The starting design is a nanobody (VHH) directed at an NAD(P)-binding domain-containing protein from Aspergillus. Residues are numbered sequentially along each chain, not by an antibody scheme.

Target sequence: MLIAVVPASPKTGQAAIRALLNSTQTTKPISVKGVYRDLARVSEEFLSNPHFQAVKGDVSDATSLDLTGVDAVLAITPPRYDGSDILACARTASENTRLAIQKSGSVKRLVLLSSMGAEHESGTVGFFSVHL

Starting nanobody: QVQLVETGGGLVQPGGSLRLSCAASGFTEDPPLMGWARQVPGKGLEWVSYIFDSGTIRYQDSVKGRFTISRDNAKSTVYLQMNSLKPEDTAVYYCATAHYDSSRDQIGRSWGQGTQVTVSS

Computed backbone of the complex, before any changes:
């Protein structure tokens, strides 16, 4: 099973990758595709794991997101602490991710993961799962 | 394009030593990770030791204190000094790398052909 984390570089994305790679709960091995705007940001922790792959992609450009063969997507959304420019970027990223999912033809599940849990104030982590 | 050539394997008695070398070529920039994995008979492929571009070094617990990885600063060569060898260390040892693959916009991985290490009386 191949799971994409989009984007991979935020702390929430890195935590998701780590949790998936360390999972022992399935009878099938889990492989993880991390989508990075900058491949120099790939953590050393993940470079040595044979079930991890890193690809370049930008959530601001749907055509850069190649989800071919991906079974599920974990989409990381930015927190809502800054003004409307942050919210507009988050909407664009979510829309581009949905377009890449449609183009893939293989993605069966989308999980939306908010990075709001990293803010400490509310301590809330938002999860939204959509069956496709 | 990326090529990894291992040398230094062979037959050695328990308690003996070997030094593996891996010469790498075909990178456009220094790879972020180089190291060694091994295929133990009857088991899957397992990592042994890695050295990162940052200088960070990692060892599998079973080889800590016996094996030392090093990297040549002037060239893409990595070494594995194996001391106090045990029969359990018998395996095919593969040089391994993670490298930037700009043609495919990804981190690529490459393996050598492997070198046999046999620890037996």
């Amino acid at each position: 099973m191949l799971i994409a984390v989009v984007p991979a570089s935020p702390k929430t994305g890195q935590a998701a990758i780590r949790a998936l790679l360390n999972s022992t709960q399935t009878t099938k091995p889990i492989s993880v595709k991390g989508v990075y705007r900058d491949l120099a940001r790939v953590s050393e922790e993940f470079l040595s794991n044979p079930h991890f792959q890193a690809v370049k992609g930008d959530v601001s450009d749907a055509t850069s997101l190649d989800l071919t063969g991906v079974d599920a997507v974990l989409a990381i959304t930015p927190p809502r602490y800054d003004g409307s420019d942050i919210l507009a970027c988050a909407r664009t990223a979510s829309e581009n991710t949905r377009l890449a999912i449609q183009k893939s033809g293989s993605v069966k599940r989308l999980v939306l993961l908010s990075s709001m849990g990293a803010e400490h104030e509310s301590g809330t982590v938002g999860f939204f799962s959509v069956h496709l | 394009q990326v090529q990894l050539v291992e040398t230094g394997g062979g037959l050695v008695q328990p308690g003996g030593s070997l030094r593996l070398s891996c010469a790498a070529s075909g990178f456009t920039e220094d790879p972020p990770l180089m190291g060694w994995a091994r295929q133990v008979p009857g088991k899957g492929l397992e990592w042994v030791s890695y050295i990162f571009d940052s200088g960070t070094i990692r060892y599998q617990d079973s080889v800590k204190g016996r094996f030392t990885i090093s990297r040549d600063n002037a060239k893409s060569t990595v070494y594995l000094q194996m001391n106090s060898l045990k029969p359990e260390d018998t395996a095919v040892y593969y040089c391994a790398t993670a490298h930037y693959d700009s043609s495919r916009d990804q981190i690529g991985r490459s393996w050598g052909q492997g070198t046999q290490v046999t620890v037996s009386s």

The binder's CDR1 and CDR2 gather around the target's helical residues E44 and L47 and the adjoining S48. CDR3 lies along a target strand, where the binder's D105 and I107 form main-chain hydrogen bonds with K56 and A54, respectively, and it also covers the target's L39. All structures and binding effects described here are computed, and none has been tested experimentally. Each trial is compared with the parent sequence, the best design up to that point.

## Trial 1: A98R/D105N

In CDR3, A98 only grazes the target's L47, while D105 rests against the target's K56 and bonds to its backbone. With A98R/D105N in place, the binder appears to outbind the parent sequence in the model.

The binder's R98 reaches the backbone of target L47, taking over a hydrogen bond from binder R109, and N105 keeps the main-chain link. The binder's I107 also gains contact with target V42 and L47. The gain plausibly reflects this snugger fit, and both mutations are carried forward.

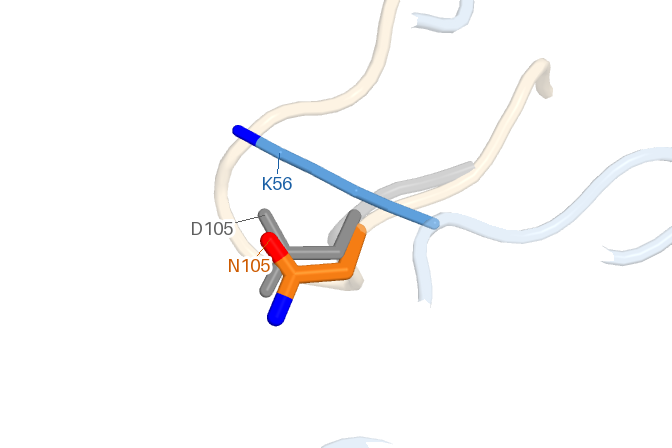
D105N beside the target's K56, with the old side chain in gray, the new one in orange and target residues in blue. Only one of the repeated predictions is pictured each time, with dashes for its possible hydrogen bonds; the description keeps to bonds found in a majority of the models.

## Trial 2: S54K/Y100S

The binder's S54 hydrogen-bonds to the target's E44, and its Y100 covers the target's L39. Under S54K/Y100S, predicted binding deteriorates sharply.

No reliable bound arrangement emerges. Lysine complements glutamate in charge but may be too long to replace a close hydroxyl bond, and serine offers little cover for a leucine. Either loss could be responsible.

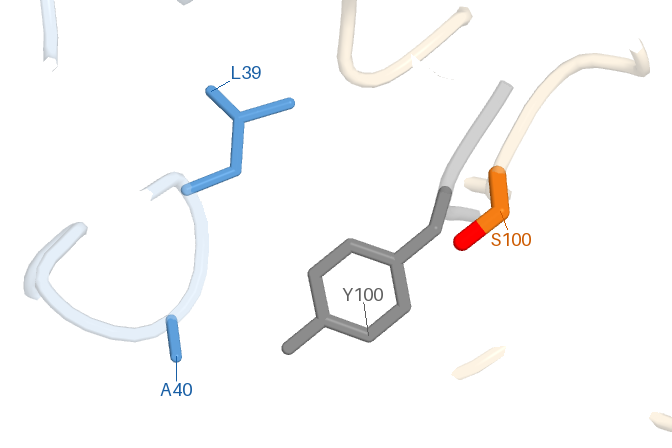
Y100S with the target's L39 and A40.

## Trial 3: Y50K/R109Y

The binder's Y50 lies against the target's S48, and its R109 against the target's P50. When Y50K/R109Y is introduced, predicted affinity falls steeply.

The model cannot place this variant with confidence. A charge at position 50 may be costly to bury, or tyrosine may fit poorly against the target loop at position 109.

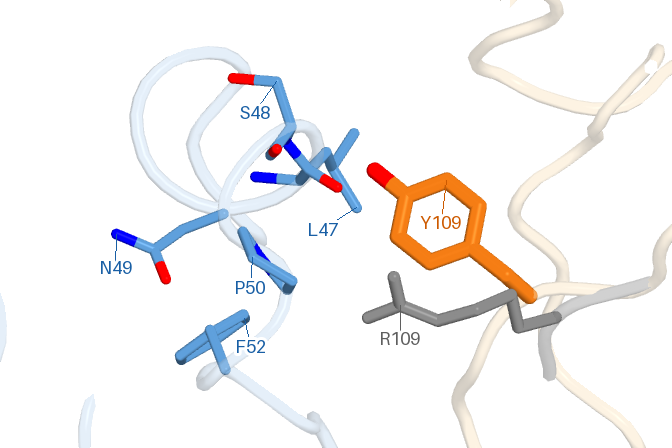
R109Y, overlaid on the earlier design's pose, with the target's L47, S48, N49, P50 and F52.

## Trial 4: F52K/R98I

The binder's F52 touches the target's E44 and L47, while its R98 bonds to the L47 backbone. The F52K/R98I variant is predicted to bind far less tightly than the parent sequence.

Its position on the target is uncertain. Lysine removes an aromatic surface and isoleucine has no side-chain hydrogen-bond donor, so both mutations probably weaken the hold on target L47.

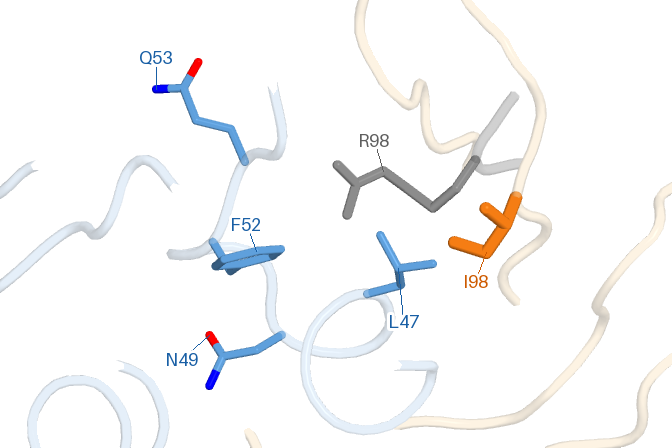
R98I with the target's L47, N49, F52 and Q53.

## Trial 5: D53K/H99Y

The binder's D53 sits near the target's similarly charged E44, and its H99 has no persistent target contact. With D53K/H99Y in place, the binder is expected to outbind the parent sequence.

Neither new residue touches the target consistently, but binder Y50 gains a hydrogen bond to target S48, and binder N105 settles against target K56. Relief of charge repulsion is a reasonable explanation, although a contribution from Y99 cannot be excluded. Both mutations join the parent sequence.

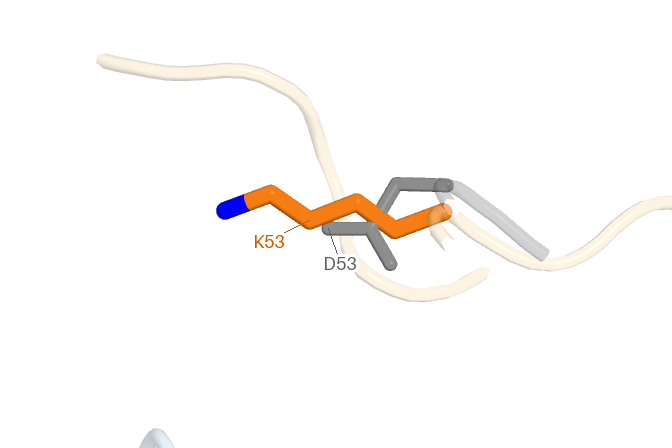
D53K, with no target residue near enough to be drawn.

## Trial 6: F52K/R98M

The binder's F52 still contacts target E44 and L47, and its R98 now bonds to the backbone of both L47 and the target's own F52. For F52K/R98M, modeled binding deteriorates greatly.

Again there is no dependable pose. Methionine is longer and more flexible than isoleucine but likewise cannot donate a hydrogen bond. Because F52K recurs, the two positions remain confounded.

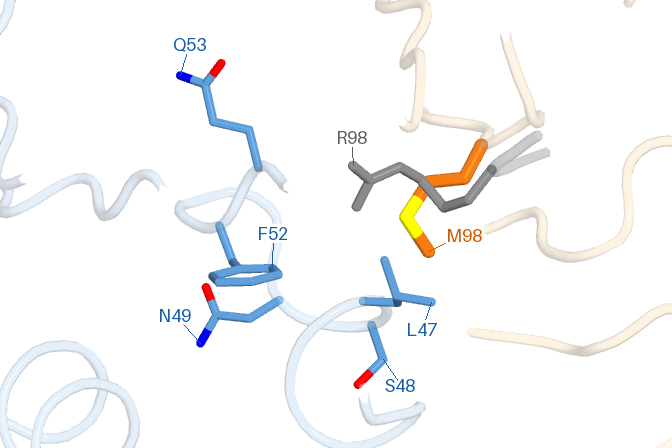
R98M with the target's L47, S48, N49, F52 and Q53.

## Trial 7: D30S/R98A/Y99H

This trial restores two starting residues and alters CDR1. Of the binder's D30, R98 and Y99, only R98 steadily engages the target, through the backbone of L47 and F52. When D30S/R98A/Y99H is introduced, predicted affinity falls.

A98 merely brushes target L47, while S30 and H99 make no lasting contact. The binder's R109 takes over the backbone bonds, but its I107 loses target V42. This partial reversal of the first trial suggests that a long donor at position 98 helps seat CDR3.

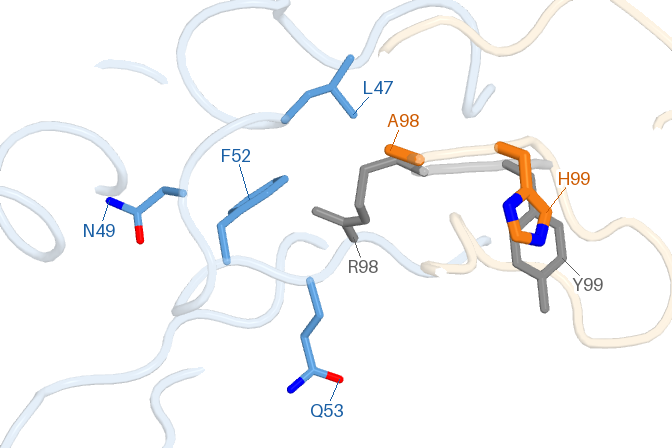
R98A and Y99H with the target's L47, N49, F52 and Q53.

## Trial 8: D30G/P31F/Q106R

The binder's D30 and P31 lack stable target contacts, whereas its Q106 leans on the target's V55. The D30G/P31F/Q106R variant is predicted to bind more tightly than the parent sequence.

R106 keeps the V55 contact, G30 and F31 remain unengaged, and binder Y50 loses its hydrogen bond to target S48. The contacts do not explain the improvement. All three mutations are retained.

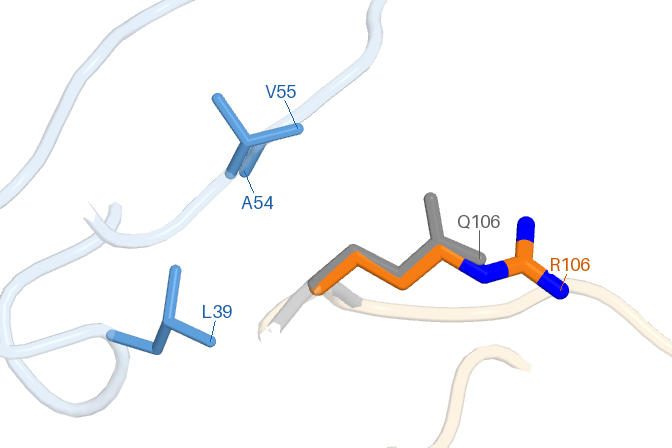
Q106R with the target's L39, A54 and V55.

## Trial 9: F52H/N105W

The binder's F52 spans target E44 and L47, and its N105 meets target K56 through both packing and a main-chain bond. With F52H/N105W in place, the binder appears to underperform the parent sequence in the model.

W105 preserves both interactions, and binder T56 gains a hydrogen bond to target E44. H52, however, touches E44 without reaching L47. The smaller, more polar ring is thus the likelier cause.

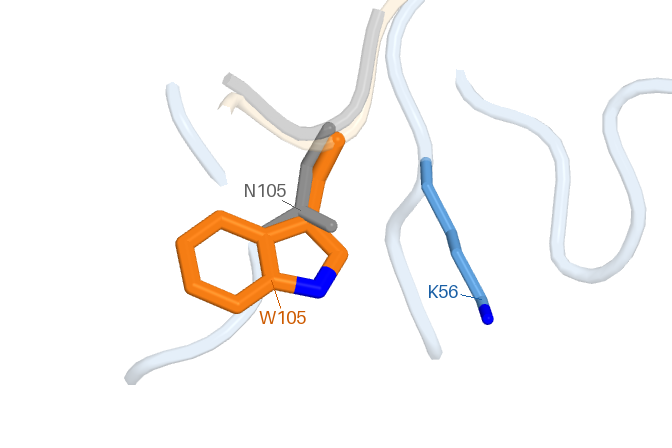
N105W beside the target's K56.

## Trial 10: I107R/R109K

The binder's I107 nestles among target L39, V42, L47 and A54 and bonds to the A54 backbone. Its R109 bonds to the backbone of target N49. Under I107R/R109K, predicted binding deteriorates severely.

The model finds no convincing complex. Forcing a charge into a hydrophobic patch is the most probable cause, though the shorter lysine at position 109 may contribute.

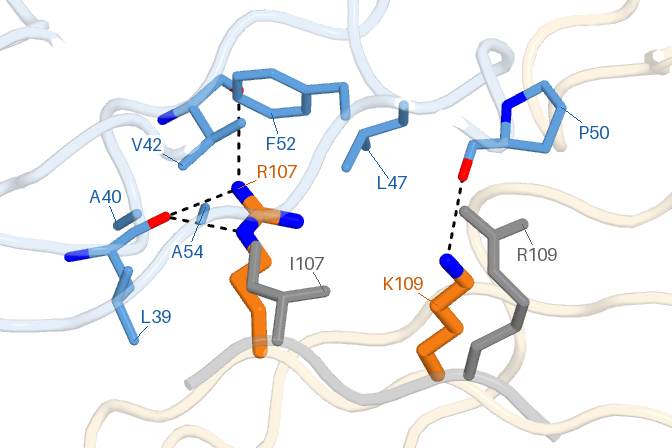
I107R and R109K with the target's L39, A40, V42, L47, P50, F52 and A54.

## Trial 11: L33F/S54D

The binder's L33 contacts target L47 and S48, while its S54 is hydrogen-bonded to target E44 through side chain and backbone. When L33F/S54D is introduced, predicted affinity drops a long way.

No trustworthy pose results. Aspartate would be expected to repel E44, and phenylalanine may crowd the space that leucine fills.

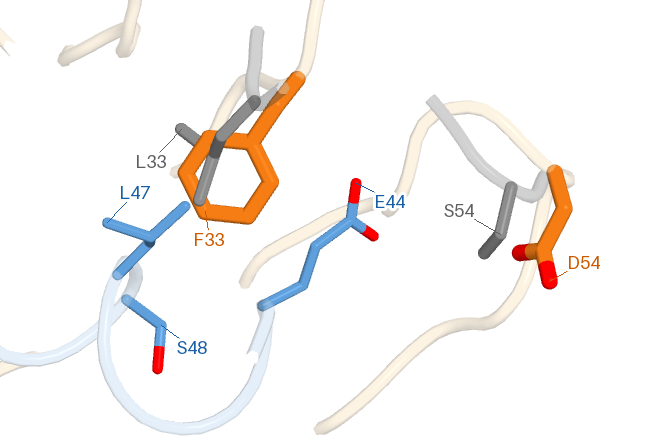
L33F and S54D with the target's E44, L47 and S48.

## Trial 12: Y50L/I107V

The binder's Y50 rests on target S48, and its I107 occupies the hydrophobic patch beside target A54. The Y50L/I107V variant is predicted to bind about as tightly as the parent sequence, which stays in place.

L50 scarcely reaches S48. V107 loses target V42 and L47 but keeps L39, A54 and the main-chain bond. Smaller nonpolar residues therefore seem tolerable at both positions.

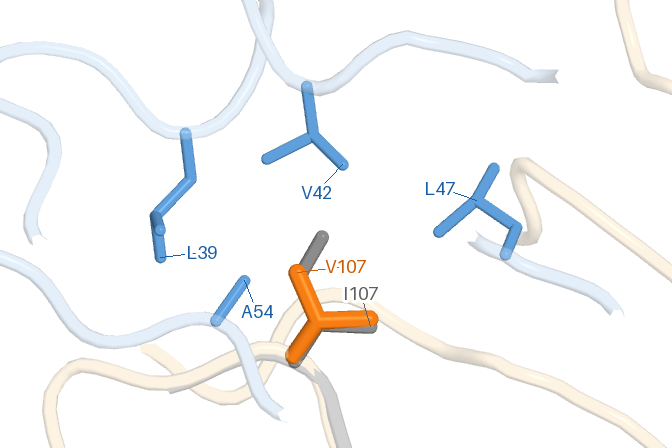
I107V with the target's L39, V42, L47 and A54.

## Trial 13: L33V/S54R/R98K

The binder's L33 touches target L47 and S48, its S54 bonds to target E44, and its R98 to the L47 backbone. With L33V/S54R/R98K in place, the binder is expected to fall far short of the parent sequence.

K98 lies against target L47 and bonds to the backbone of L47, N49 and F52, while binder R109 gains a bond to the backbone of target P50. However, V33 loses S48, and R54 hardly meets E44. These losses probably outweigh the gains, and opposite charge seems no substitute for serine's hydrogen bonding.

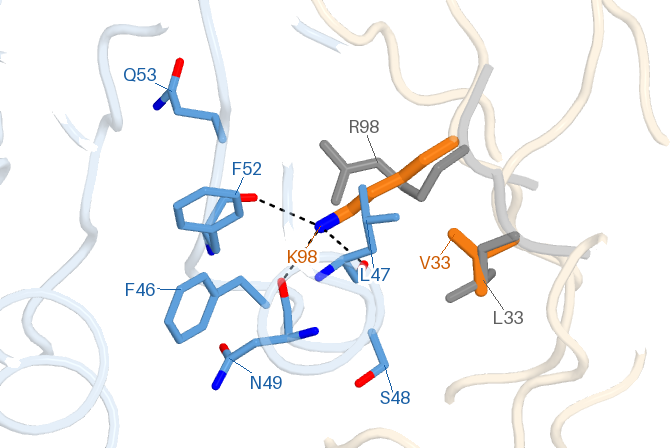
R98K and L33V with the target's F46, L47, S48, N49, F52 and Q53.

## Trial 14: P32V/S54I/R106L

The binder's P32 sits against target L47, its S54 bonds to target E44, and its R106 contacts target V55. For P32V/S54I/R106L, modeled binding deteriorates drastically.

The binding mode is unresolved. Loss of the serine hydroxyl would fit the other results at position 54, but none isolates that change, and removing proline could also reshape CDR1.

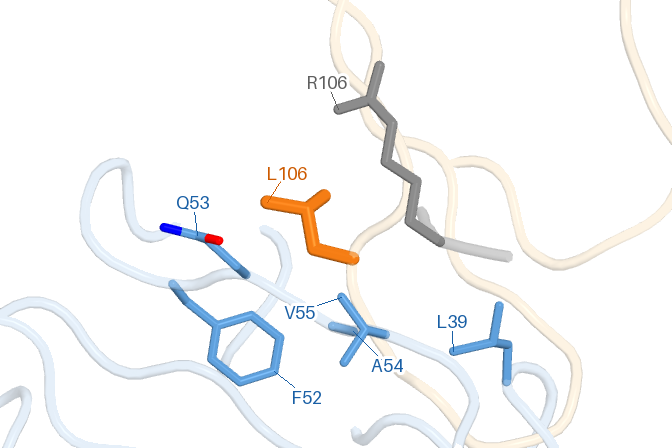
R106L, overlaid on the earlier design's pose, with the target's L39, F52, Q53, A54 and V55.

## Trial 15: Y50W/R98K

The binder's Y50 contacts target S48, and its R98 bonds to the backbone of target L47. When Y50W/R98K is introduced, predicted affinity holds roughly steady, and the parent sequence is kept.

W50 maintains the S48 contact, K98 both bonds to and lies against L47, and binder T56 gains a hydrogen bond to target E44. Lysine appears able to serve as the donor, which shifts suspicion in trial 13 toward L33V and S54R.

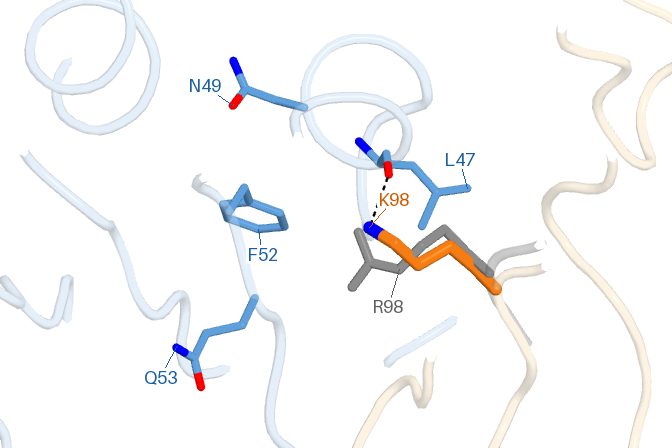
R98K with the target's L47, N49, F52 and Q53.

## Trial 16: F52L/R98K

Here the mutations replace the binder's F52, which touches target E44 and L47, and its R98, which bonds to the L47 backbone. The F52L/R98K variant is predicted to bind less tightly than the parent sequence.

K98 behaves as in the previous trial, and binder Y50 regains its hydrogen bond to target S48. Yet L52 contacts only E44, and the binder's P32 and I107 also lose target L47. Since R98K was tolerated alongside Y50W, the missing phenyl ring is the likelier explanation.

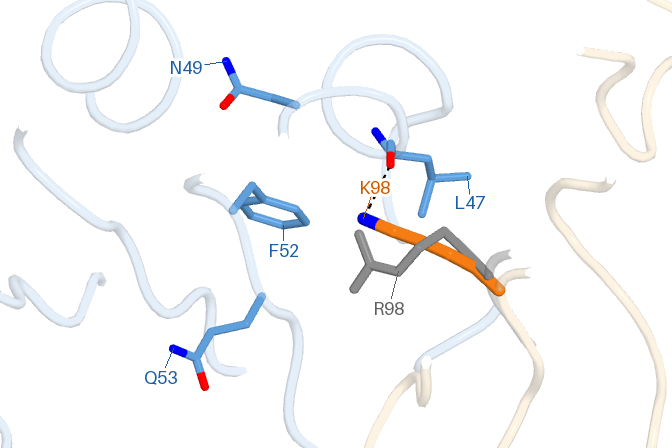
R98K with the target's L47, N49, F52 and Q53.

## Trial 17: L33I/R106S/I107L

The binder's L33 meets target L47 and S48, its R106 meets target V55, and its I107 fills the hydrophobic patch. With L33I/R106S/I107L in place, the binder appears to match the parent sequence in the model, and does not replace it.

I33 and S106 preserve their predecessors' contacts. L107 keeps only target A54, including the main-chain bond. That bond may matter more than the exact shape of the aliphatic side chain.

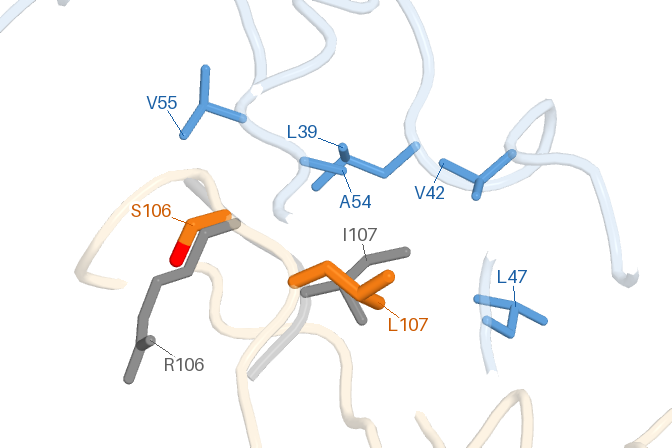
I107L and R106S with the target's L39, V42, L47, A54 and V55.

## The resulting design

The best design arises in trial 8 and carries D30G/P31F/D53K/A98R/H99Y/D105N/Q106R. Its interface is modeled with confidence, and it is predicted to bind far better than the starting nanobody.

Final sequence: QVQLVETGGGLVQPGGSLRLSCAASGFTEGFPLMGWARQVPGKGLEWVSYIFKSGTIRYQDSVKGRFTISRDNAKSTVYLQMNSLKPEDTAVYYCATRYYDSSRNRIGRSWGQGTQVTVSS

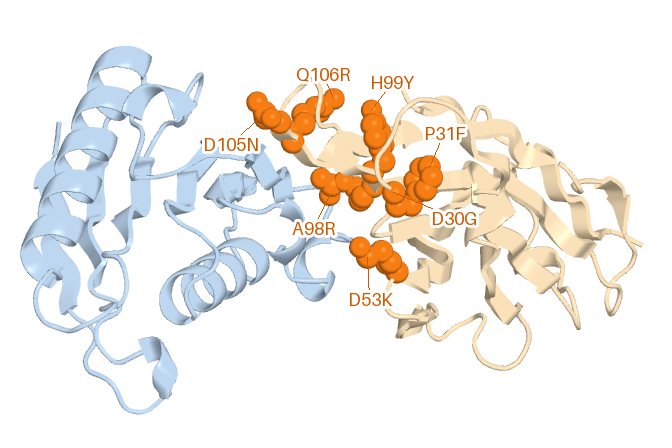
The final complex, with the target in pale blue, the binder in pale orange and side chains that differ from the start as orange spheres.

The predictions favor a binder that surrounds the target's L47 with nonpolar side chains: proline at binder position 32, leucine or isoleucine at 33, and phenylalanine at 52. They also favor a long donor, arginine or lysine, at 98 for the L47 backbone. The target's E44 seems best served by serine at binder position 54, with no acidic residue at 53.

Along the target strand, the favored CDR3 keeps its main-chain bonds to A54 and K56 and has an aliphatic residue at 107, with Y100 covering target L39 and R109 reaching the backbone of target N49. Binder positions 50 and 106 look more permissive, accepting leucine or tryptophan and serine, respectively. Although these mutations were only tested in combination, the predictions argue against a charge at binder positions 50, 52 or 107, against giving up the phenyl ring at 52, and against bulky or acidic replacements for serine at 54.